Designing an antibody fragment against NifT

The target is NifT, a small bacterial protein with a putative role in nitrogen fixation. The modelled site spans several strands, a short helix and part of a loop, and it presents both hydrophobic and charged side chains.

Target sequence: MPSVMLRKRDDGKLLFYVAKKDLEETIESLEFDAPEKWGGEVVLGDGSRYYFEPLSPAPKIPTTLQAKRL

Starting antibody Fv, with heavy and light variable domains: VH: EVQLVQSGAEVKKPGESLKISCKGSGYDLDDYMIGWVRQMPGKGLEWMGMIILDEDRERYSPSFQGQVTISADKSITTAYLQWSSLKASDTAMYYCARIRFDDFIRIMDPWGQGTLVTVSS VL: DIVMTQTPLSSPVTLGQPASISCRSSQSLDFFFDYYTLSWLQQRPGQPPRLLIYKSSDKDSGVPDRFSGSGAGTDFTLKISRVEAEDVGVYYCMQNGIRKSTFGGGTKVEIK

Modelled complex:
């Protein structure tokens, strides 16, 4: 499972960065995006899909998380 | 122990093509990025670009975009640097180096022994 | 583009005396989220570069204790507490950012 750096761009979009792949994409959708439940299926700007184990509460951004490629 | 072994020195004429290699060995080859660095005679180090071997994706410094081609053969853990038409100003020592990670931090080691390319008429 | 500026260009040092090499970046390297980091390389005469220091202050395996790195933001320093004959060579700082690395111009350390 790759380690992922999440950071917020100035326009409010989340950036998904995997160093070992030199991959940086926007998150276009997130299955759970609420203060008390955050994560699940992640769809990136290139259409690729990942999964974050859901968190409660939502993490402070920036952060690092483990993700599973779907 | 990871090692990078580069192909031997080259003497070429302007206009000729060239492809030099950087072969890696070691236990953790799927984590490899390979960077290429130029050192012109008597000068400092210049970043040329890199390739992510597992993804077969390359990145170029703006100064080298369109000037060289970086490629790889993952099956033999080898990265390549190539020119379609050499110039006398391409005379330099060329190094490859592994890019490894401490978490998200990129670290360049080890370095290959270098390939001297001499281009003269 | 991040510009790395090294001073001095040349550092002649009496054997056994300290040497100090400065590296300044055109942008801060503290911002972890841009994945920038500072390394120091040694290039002995006729040899390839060798990693000495990464993450501004962490010594690579086998690097003698007399080498130390420090600094943050835009200002970084490599120190050799007691220069030995084997320390002759050119020292480069290097920043490693997303998709791109840049080098300082180098500092030649030599025995006077």
């Amino acid at each position: 499972m790759p380690s992922v750096m999440l950071r917020k761009r100035d326009d409010g979009k989340l950036l998904f960065y995997v160093a070992k792949k030199d991959l940086e994409e926007t998150i276009e959708s997130l299955e759970f995006d609420a203060p008390e439940k955050w994560g699940g299926e992640v769809v990136l700007g290139d259409g690729s899909r990942y999964y974050f184990e859901p968190l409660s509460p939502a993490p402070k951004i920036p952060t690092t998380l483990q993700a599973k490629r779907l | 122990e990871v090692q990078l072994v580069q192909s031997g020195a080259e003497v070429k004429k302007p206009g000729e093509s060239l492809k030099i290699s950087c072969k890696g060995s070691g236990y953790d080859l799927d984590d490899y990025m390979i960077g290429w660095v130029r050192q012109m005679p008597g000068k400092g180090l210049e970043w040329m670009g890199m390739i992510i071997l597992d993804e077969d994706r390359e990145r170029y410094s703006p100064s080298f975009q369109g000037q060289v081609t970086i490629s790889a053969d993952k099956s033999i853990t080898t990265a390549y640097l190539q020119w379609s038409s050499l110039k006398a100003s391409d005379t330099a020592m060329y190094y490859c180096a592994r890019i490894r990670f401490d978490d998200f931090i990129r670290i360049m080691d080890p370095w290959g022994q270098g390939t001297l390319v001499t281009v003269s008429s | 583009d991040i510009v790395m500026t090294q001073t001095p260009l040349s550092s002649p040092v009496t054997l056994g005396q300290p040497a100090s090499i400065s590296c300044r970046s055109s942008q801060s390297l503290d911002f972890f989220f841009d994945y920038y980091t500072l390394s120091w390389l040694q290039q002995r005469p006729g040899q390839p570069p060798r990693l000495l220091i990464y993450k501004s202050s962490d010594k690579d395996s086998g690097v003698p204790d007399r080498f130390s790195g420090s600094g943050a933001g835009t200002d970084f320093t490599l120190k050799i507490s007691r220069v030995e004959a084997e320390d002759v060579g050119v020292y480069y700082c290097m920043q490693n950012g997303i998709r791109k690395s840049t080098f300082g111009g180098g500092t030649k350390v030599e025995i006077k």

All structures and outcomes here are computed rather than measured, with each effect resting on how a prediction rates the interface. Binder residues carry H: for the heavy chain or L: for the light chain, and target residues have no prefix. Numbering is sequential along each chain. Each trial is compared with the reference, the best design so far, which is initially the starting antibody.

What happens with aspartate in place of H:Glu55 and tyrosine in place of H:Arg106? Predicted binding is weaker, and neither mutation is kept. In the reference, H:Glu55 in CDR-H2 forms a salt bridge with Lys21, while H:Arg106 in CDR-H3 forms one with Asp22 and hydrogen-bonds to Tyr17. The variant cannot be placed reliably on the target, so disrupted charge pairing is only a possible explanation.

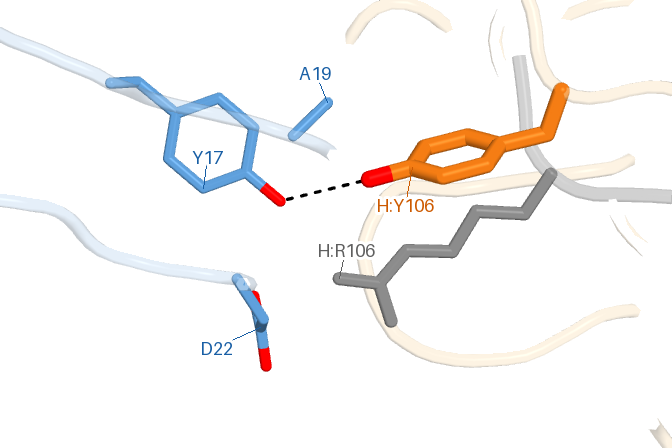
Tyrosine in place of H:Arg106, with the old side chain gray, the new one orange, and target residues Tyr17, Ala19 and Asp22 blue. Only one of the repeated predictions is pictured each time, with dashes for its possible hydrogen bonds; a bond that most other predictions lack is treated as absent in the text.

How does the design fare with tyrosine in place of both H:Ile52 and L:Phe33? It is predicted to bind more weakly, so the reference stands. H:Ile52 in CDR-H2 rests against Asp22, and L:Phe33 in CDR-L1 against Met5 and Pro62. The mutations add bulk and polar hydroxyls, but without a trustworthy model of the new complex, neither can be singled out.

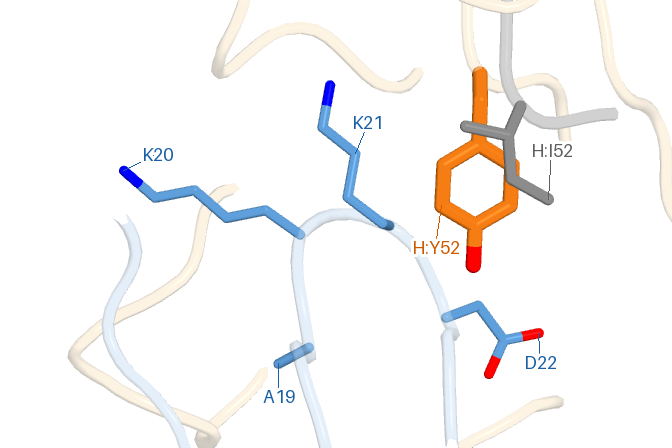
Tyrosine in place of H:Ile52, shown with target residues Ala19 through Asp22.

What comes of histidine in place of H:Arg106 and leucine in place of L:Tyr35? Predicted binding is stronger, and this variant becomes the reference. The arginine's salt bridge to Asp22 and hydrogen bond to Tyr17 give way to a histidine that lies against Ala19 and Asp22 and hydrogen-bonds to the Ala19 backbone. In CDR-L1, the leucine gives up the tyrosine's contact with Met5 and finds no lasting partner.

Elsewhere, the H:Phe104 backbone gains a hydrogen bond to Tyr17, L:Phe31 meets Tyr17 and L:Phe32 meets Thr64, while H:Arg57 loses its bond to the Asp22 backbone. The smaller side chains may let neighbouring residues settle against the target, though the credit belongs to the pair of mutations.

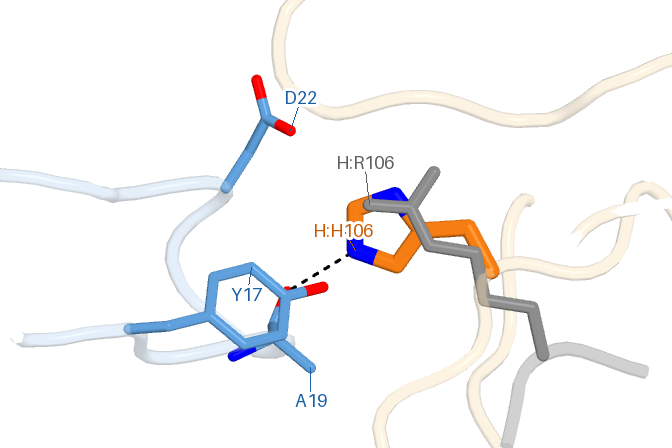
Histidine in place of H:Arg106, with the target's Tyr17, Ala19 and Asp22.

What about glutamate in place of L:Phe31 and asparagine in place of L:Ile98? Predicted binding is much weaker, and the pair is dropped. In the reference, L:Phe31 in CDR-L1 covers Met5 and Tyr17, and L:Ile98 in CDR-L3 touches Tyr17 and Glu24. Polar replacements probably suit the largely hydrophobic surface around Tyr17 poorly, although the variant's placement is too uncertain to confirm this.

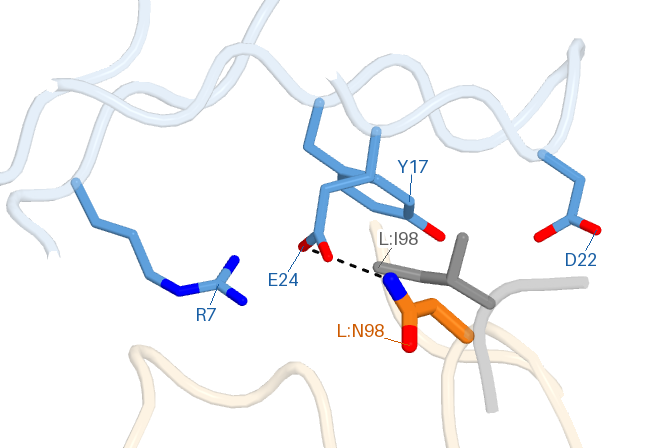
Asparagine in place of L:Ile98, with target residues Arg7, Tyr17, Asp22 and Glu24.

What is the effect of leucine in place of H:Met33? Predicted binding is about the same, and methionine stays. Either side chain at this CDR-H1 position only grazes Ala19, Lys20 and Asp22. Exchanging similarly sized hydrophobic residues at so light a contact plausibly changes little.

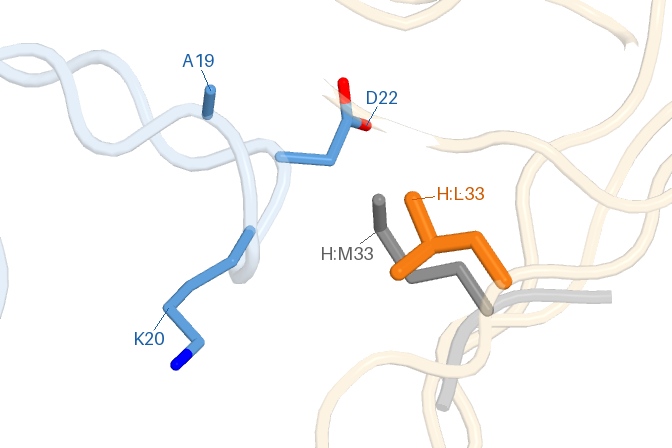
Leucine in place of H:Met33, with the target's Ala19, Lys20 and Asp22.

How do leucine in place of L:Phe31 and methionine in place of L:Ile98 fare? Together they give weaker predicted binding and are set aside. The leucine keeps Met5 but loses Tyr17. The methionine retains Tyr17 and Glu24 and also reaches Asp22 and Leu23, while H:Phe101 loses touch with Ala19. Losing the aromatic contact with Tyr17 may outweigh the methionine's wider reach, but the trial does not separate the mutations.

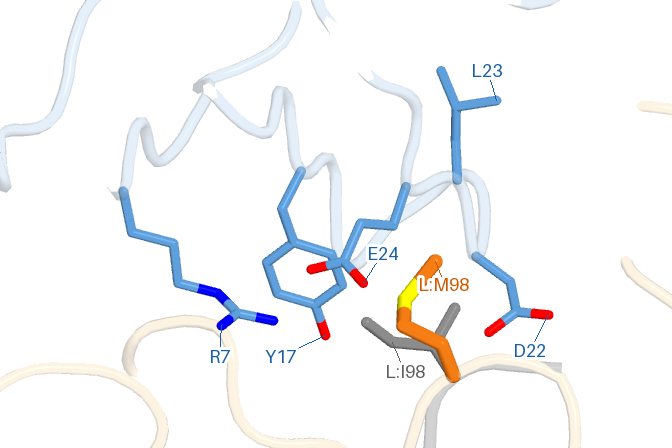
Methionine in place of L:Ile98, with target residues Arg7, Tyr17 and Asp22 through Glu24.

What does proline in place of H:Phe104 do? It makes predicted binding far weaker, so phenylalanine remains. This CDR-H3 residue lies across Ser3, Val4, Met5, Tyr17, Ala19 and Thr64, and its backbone hydrogen-bonds to Tyr17. No dependable arrangement emerges for the variant. Proline removes the aromatic ring, lacks a backbone NH and constrains the loop, and any of these could contribute.

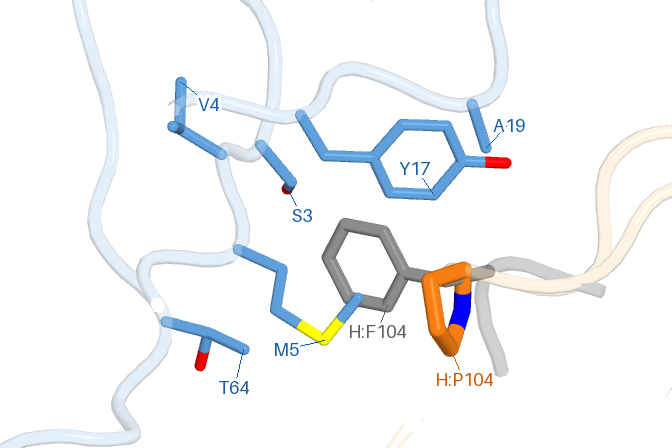
Proline in place of H:Phe104, laid onto the reference's pose, with target residues Ser3, Val4, Met5, Tyr17, Ala19 and Thr64.

What does valine in place of H:Phe101 do? It gives stronger predicted binding and is carried into the new reference. At this CDR-H3 position, valine touches Ala19 and Lys20 just as phenylalanine does, so the contacts do not explain the gain. A compact side chain may simply fit more easily beside the helix.

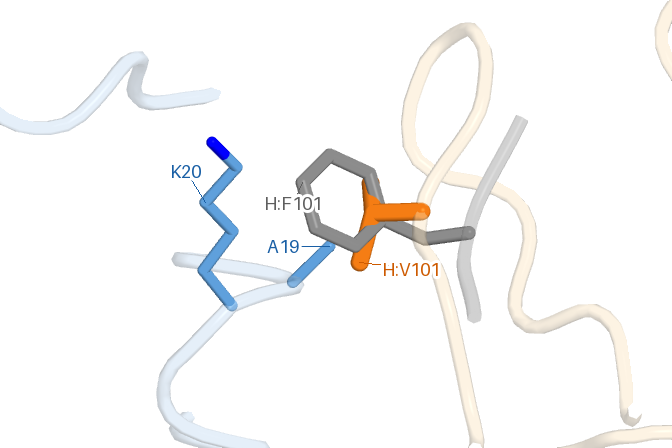
Valine in place of H:Phe101, with the target's Ala19 and Lys20.

How does tyrosine in place of L:Phe33 fare alone? Predicted binding is essentially unchanged, and the mutation is not adopted. The phenylalanine only brushes Pro62 in the current reference, and tyrosine sits more fully against it without evident benefit. This hints that tyrosine in place of H:Ile52 is the costly half of the earlier pair, though the reference has since changed.

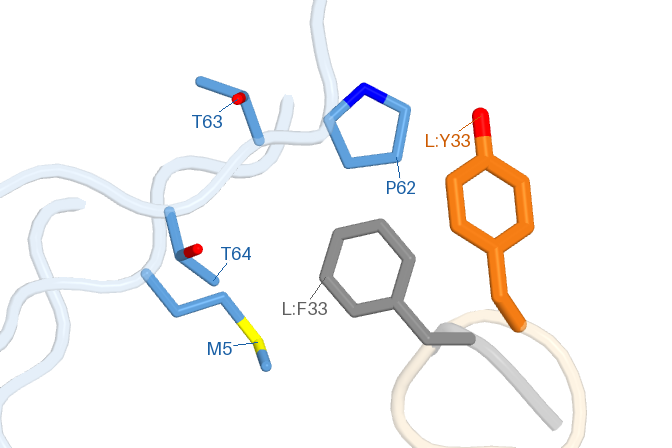
Tyrosine in place of L:Phe33, with target residues Met5, Pro62, Thr63 and Thr64.

What follows from phenylalanine in place of H:Arg59? Much weaker binding is predicted, and arginine is retained. This CDR-H2 arginine holds Asp22 through a salt bridge to its side chain and a hydrogen bond to its backbone. Phenylalanine can supply neither and hardly reaches Asp22, which likely accounts for the loss. The hydrogen bond from L:Arg99 to the Glu24 backbone also disappears.

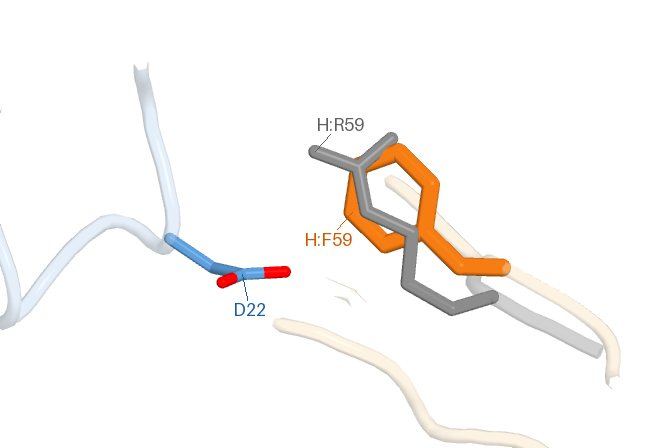
Phenylalanine in place of H:Arg59, with the target's Asp22.

What happens with asparagine in place of L:Ile98 by itself? Predicted binding is weaker, leaving the reference as it is. Isoleucine touches Tyr17 and Glu24, whereas asparagine makes no consistent contact, suggesting that the position needs a hydrophobic side chain. Other contacts shift too. L:Phe32 gains Tyr17, and L:Arg99 gains a salt bridge to Asp22 and a hydrogen bond to its backbone. Meanwhile H:Arg59 loses its own bond to that backbone, H:Ile52 leaves Lys21, and L:Phe31 leaves Met5.

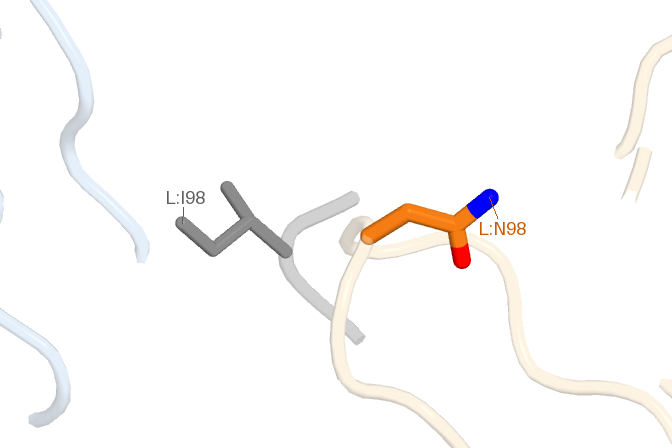
Asparagine in place of L:Ile98, with the old binder laid onto the new pose and no target residue near enough to draw.

What about leucine in place of H:Met50 and valine in place of H:Arg57? This CDR-H2 pair weakens predicted binding and is discarded. Methionine rests on Asp22, which leucine only skims. In the current reference, the arginine hydrogen-bonds to the backbones of Lys21 and Asp22, while valine has no stable contact. H:Arg59 adds packing against Asp22, apparently too little to compensate. Either mutation or both could be responsible.

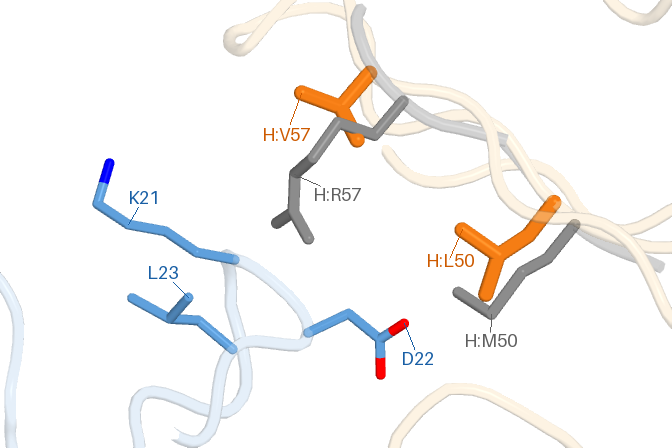
Valine in place of H:Arg57 and leucine in place of H:Met50, with target residues Lys21, Asp22 and Leu23.

How does the design respond to aspartate in place of L:Phe31? Its predicted binding becomes far weaker, so phenylalanine stays. The ring's contacts with Met5 and Tyr17 vanish, and aspartate forms no steady ones of its own. L:Leu35 picks up both target residues, while L:Phe32 loses Met5. In line with the paired trials of glutamate and leucine here, this patch seems to prefer a broad aromatic face.

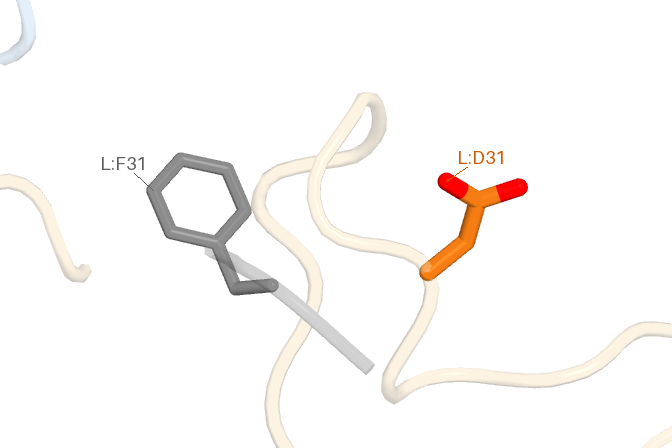
Aspartate in place of L:Phe31, with the old binder superimposed on the new pose and no target residue close enough to show.

What comes of leucine in place of L:Ile98? Predicted binding holds roughly level, and the reference keeps isoleucine. Leucine preserves the contacts with Tyr17 and Glu24 and adds Asp22 and Leu23, as methionine does. Keeping the original hydrophobic packing appears to matter more than extending it.

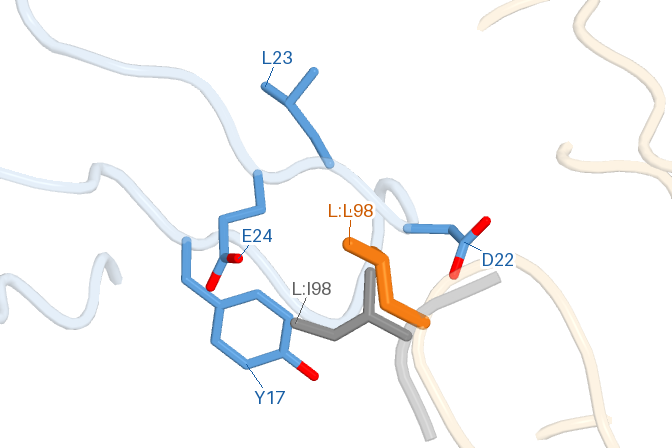
Leucine in place of L:Ile98, with the target's Tyr17, Asp22, Leu23 and Glu24.

What is the effect of aspartate in place of H:Glu55 and tyrosine in place of H:His106? Predicted binding is much weaker, and neither is carried forward. The shorter aspartate keeps the salt bridge to Lys21 but no longer lies against that residue. Tyrosine keeps histidine's packing and hydrogen bond with Ala19 but loses Asp22, and L:Arg99 loses its bond to the Glu24 backbone. Close fit may matter even when the mutated residues keep their polar bonds, though each mutation's share is unknown.

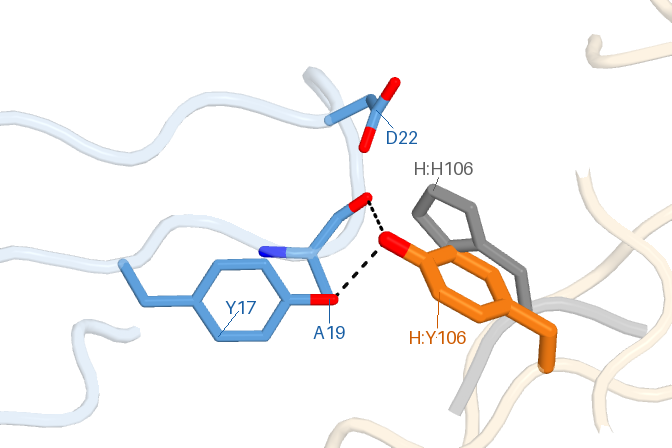
Tyrosine in place of H:His106, with target residues Tyr17, Ala19 and Asp22.

How does tyrosine in place of H:Arg59 fare? Weaker binding is predicted, so arginine remains. Like phenylalanine, tyrosine makes only glancing contact with Asp22, replacing neither the salt bridge nor the hydrogen bond, and the link from L:Arg99 to Glu24 is again lost. Both results suggest a need for arginine's charge and hydrogen bonding. The contacts do not explain why tyrosine costs less.

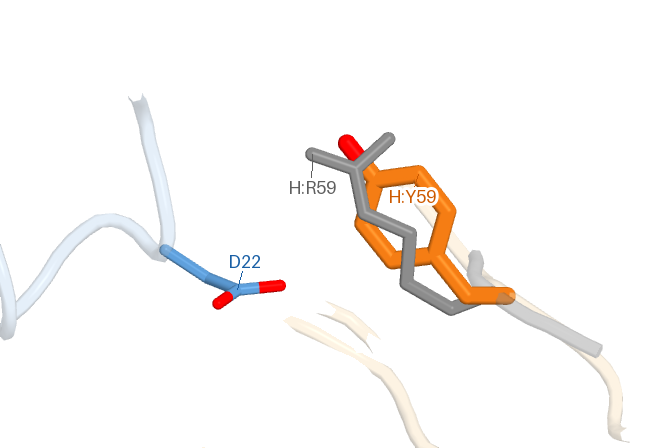
Tyrosine in place of H:Arg59, with the target's Asp22.

What happens with leucine in place of H:His106? Predicted binding is far weaker, and histidine is kept. Leucine still touches Ala19, but its side chain cannot hydrogen-bond to that residue's backbone. Contact with Asp22 goes too, as does the bond from L:Arg99 to the Glu24 backbone. Histidine probably suits this spot because it both bonds to Ala19 and fits against Asp22, a combination not seen with arginine, tyrosine or leucine.

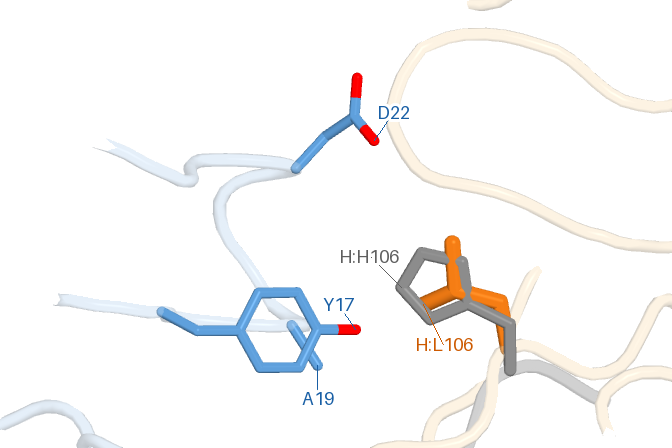
Leucine in place of H:His106, with the target's Tyr17, Ala19 and Asp22.

The best design overall has histidine in place of H:Arg106, leucine in place of L:Tyr35 and valine in place of H:Phe101. Its predicted binding is much stronger than the starting antibody's, and its interface is modelled with moderate confidence.

Final sequence: VH: EVQLVQSGAEVKKPGESLKISCKGSGYDLDDYMIGWVRQMPGKGLEWMGMIILDEDRERYSPSFQGQVTISADKSITTAYLQWSSLKASDTAMYYCARIRVDDFIHIMDPWGQGTLVTVSS VL: DIVMTQTPLSSPVTLGQPASISCRSSQSLDFFFDLYTLSWLQQRPGQPPRLLIYKSSDKDSGVPDRFSGSGAGTDFTLKISRVEAEDVGVYYCMQNGIRKSTFGGGTKVEIK

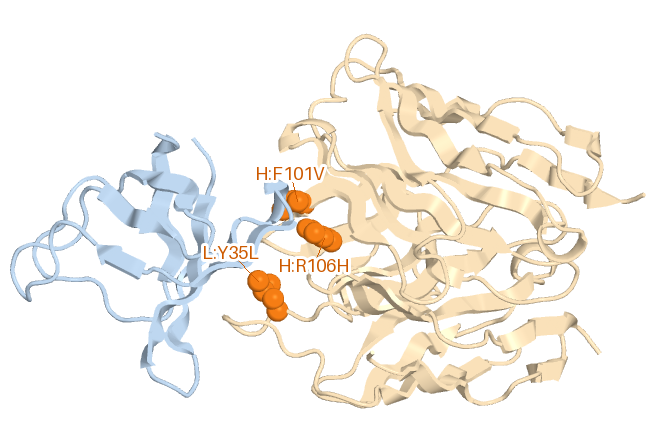
The whole final complex, with the target pale blue, the binder pale orange and the side chains that differ from the start as orange spheres.

Against the NifT surface around Met5 and Tyr17, the predictions favor hydrophobic cover: aromatic rings at H:Phe104 and L:Phe31, supported by L:Phe32, and isoleucine or leucine at L:98. Beside Ala19 they favor compact side chains, with valine at H:101 and a hydrogen-bonding histidine at H:106, whose advantage over arginine is seen only together with L:Leu35. Around Lys21 and Asp22 they favor complementary charges and bonds to the target backbone. The clearest case is H:Arg59, while the evidence for H:Glu55 and H:Arg57 comes only from paired mutations.

The predictions tolerate conservative changes at H:Met33 and L:Phe33. They disfavor acidic residues at L:31, asparagine at L:98, proline at H:104, aromatic rings at H:59, and leucine or possibly tyrosine at H:106. Overall, they favor a binder that keeps Met5 and Tyr17 covered while giving Asp22 and the nearby backbone well-fitted polar partners.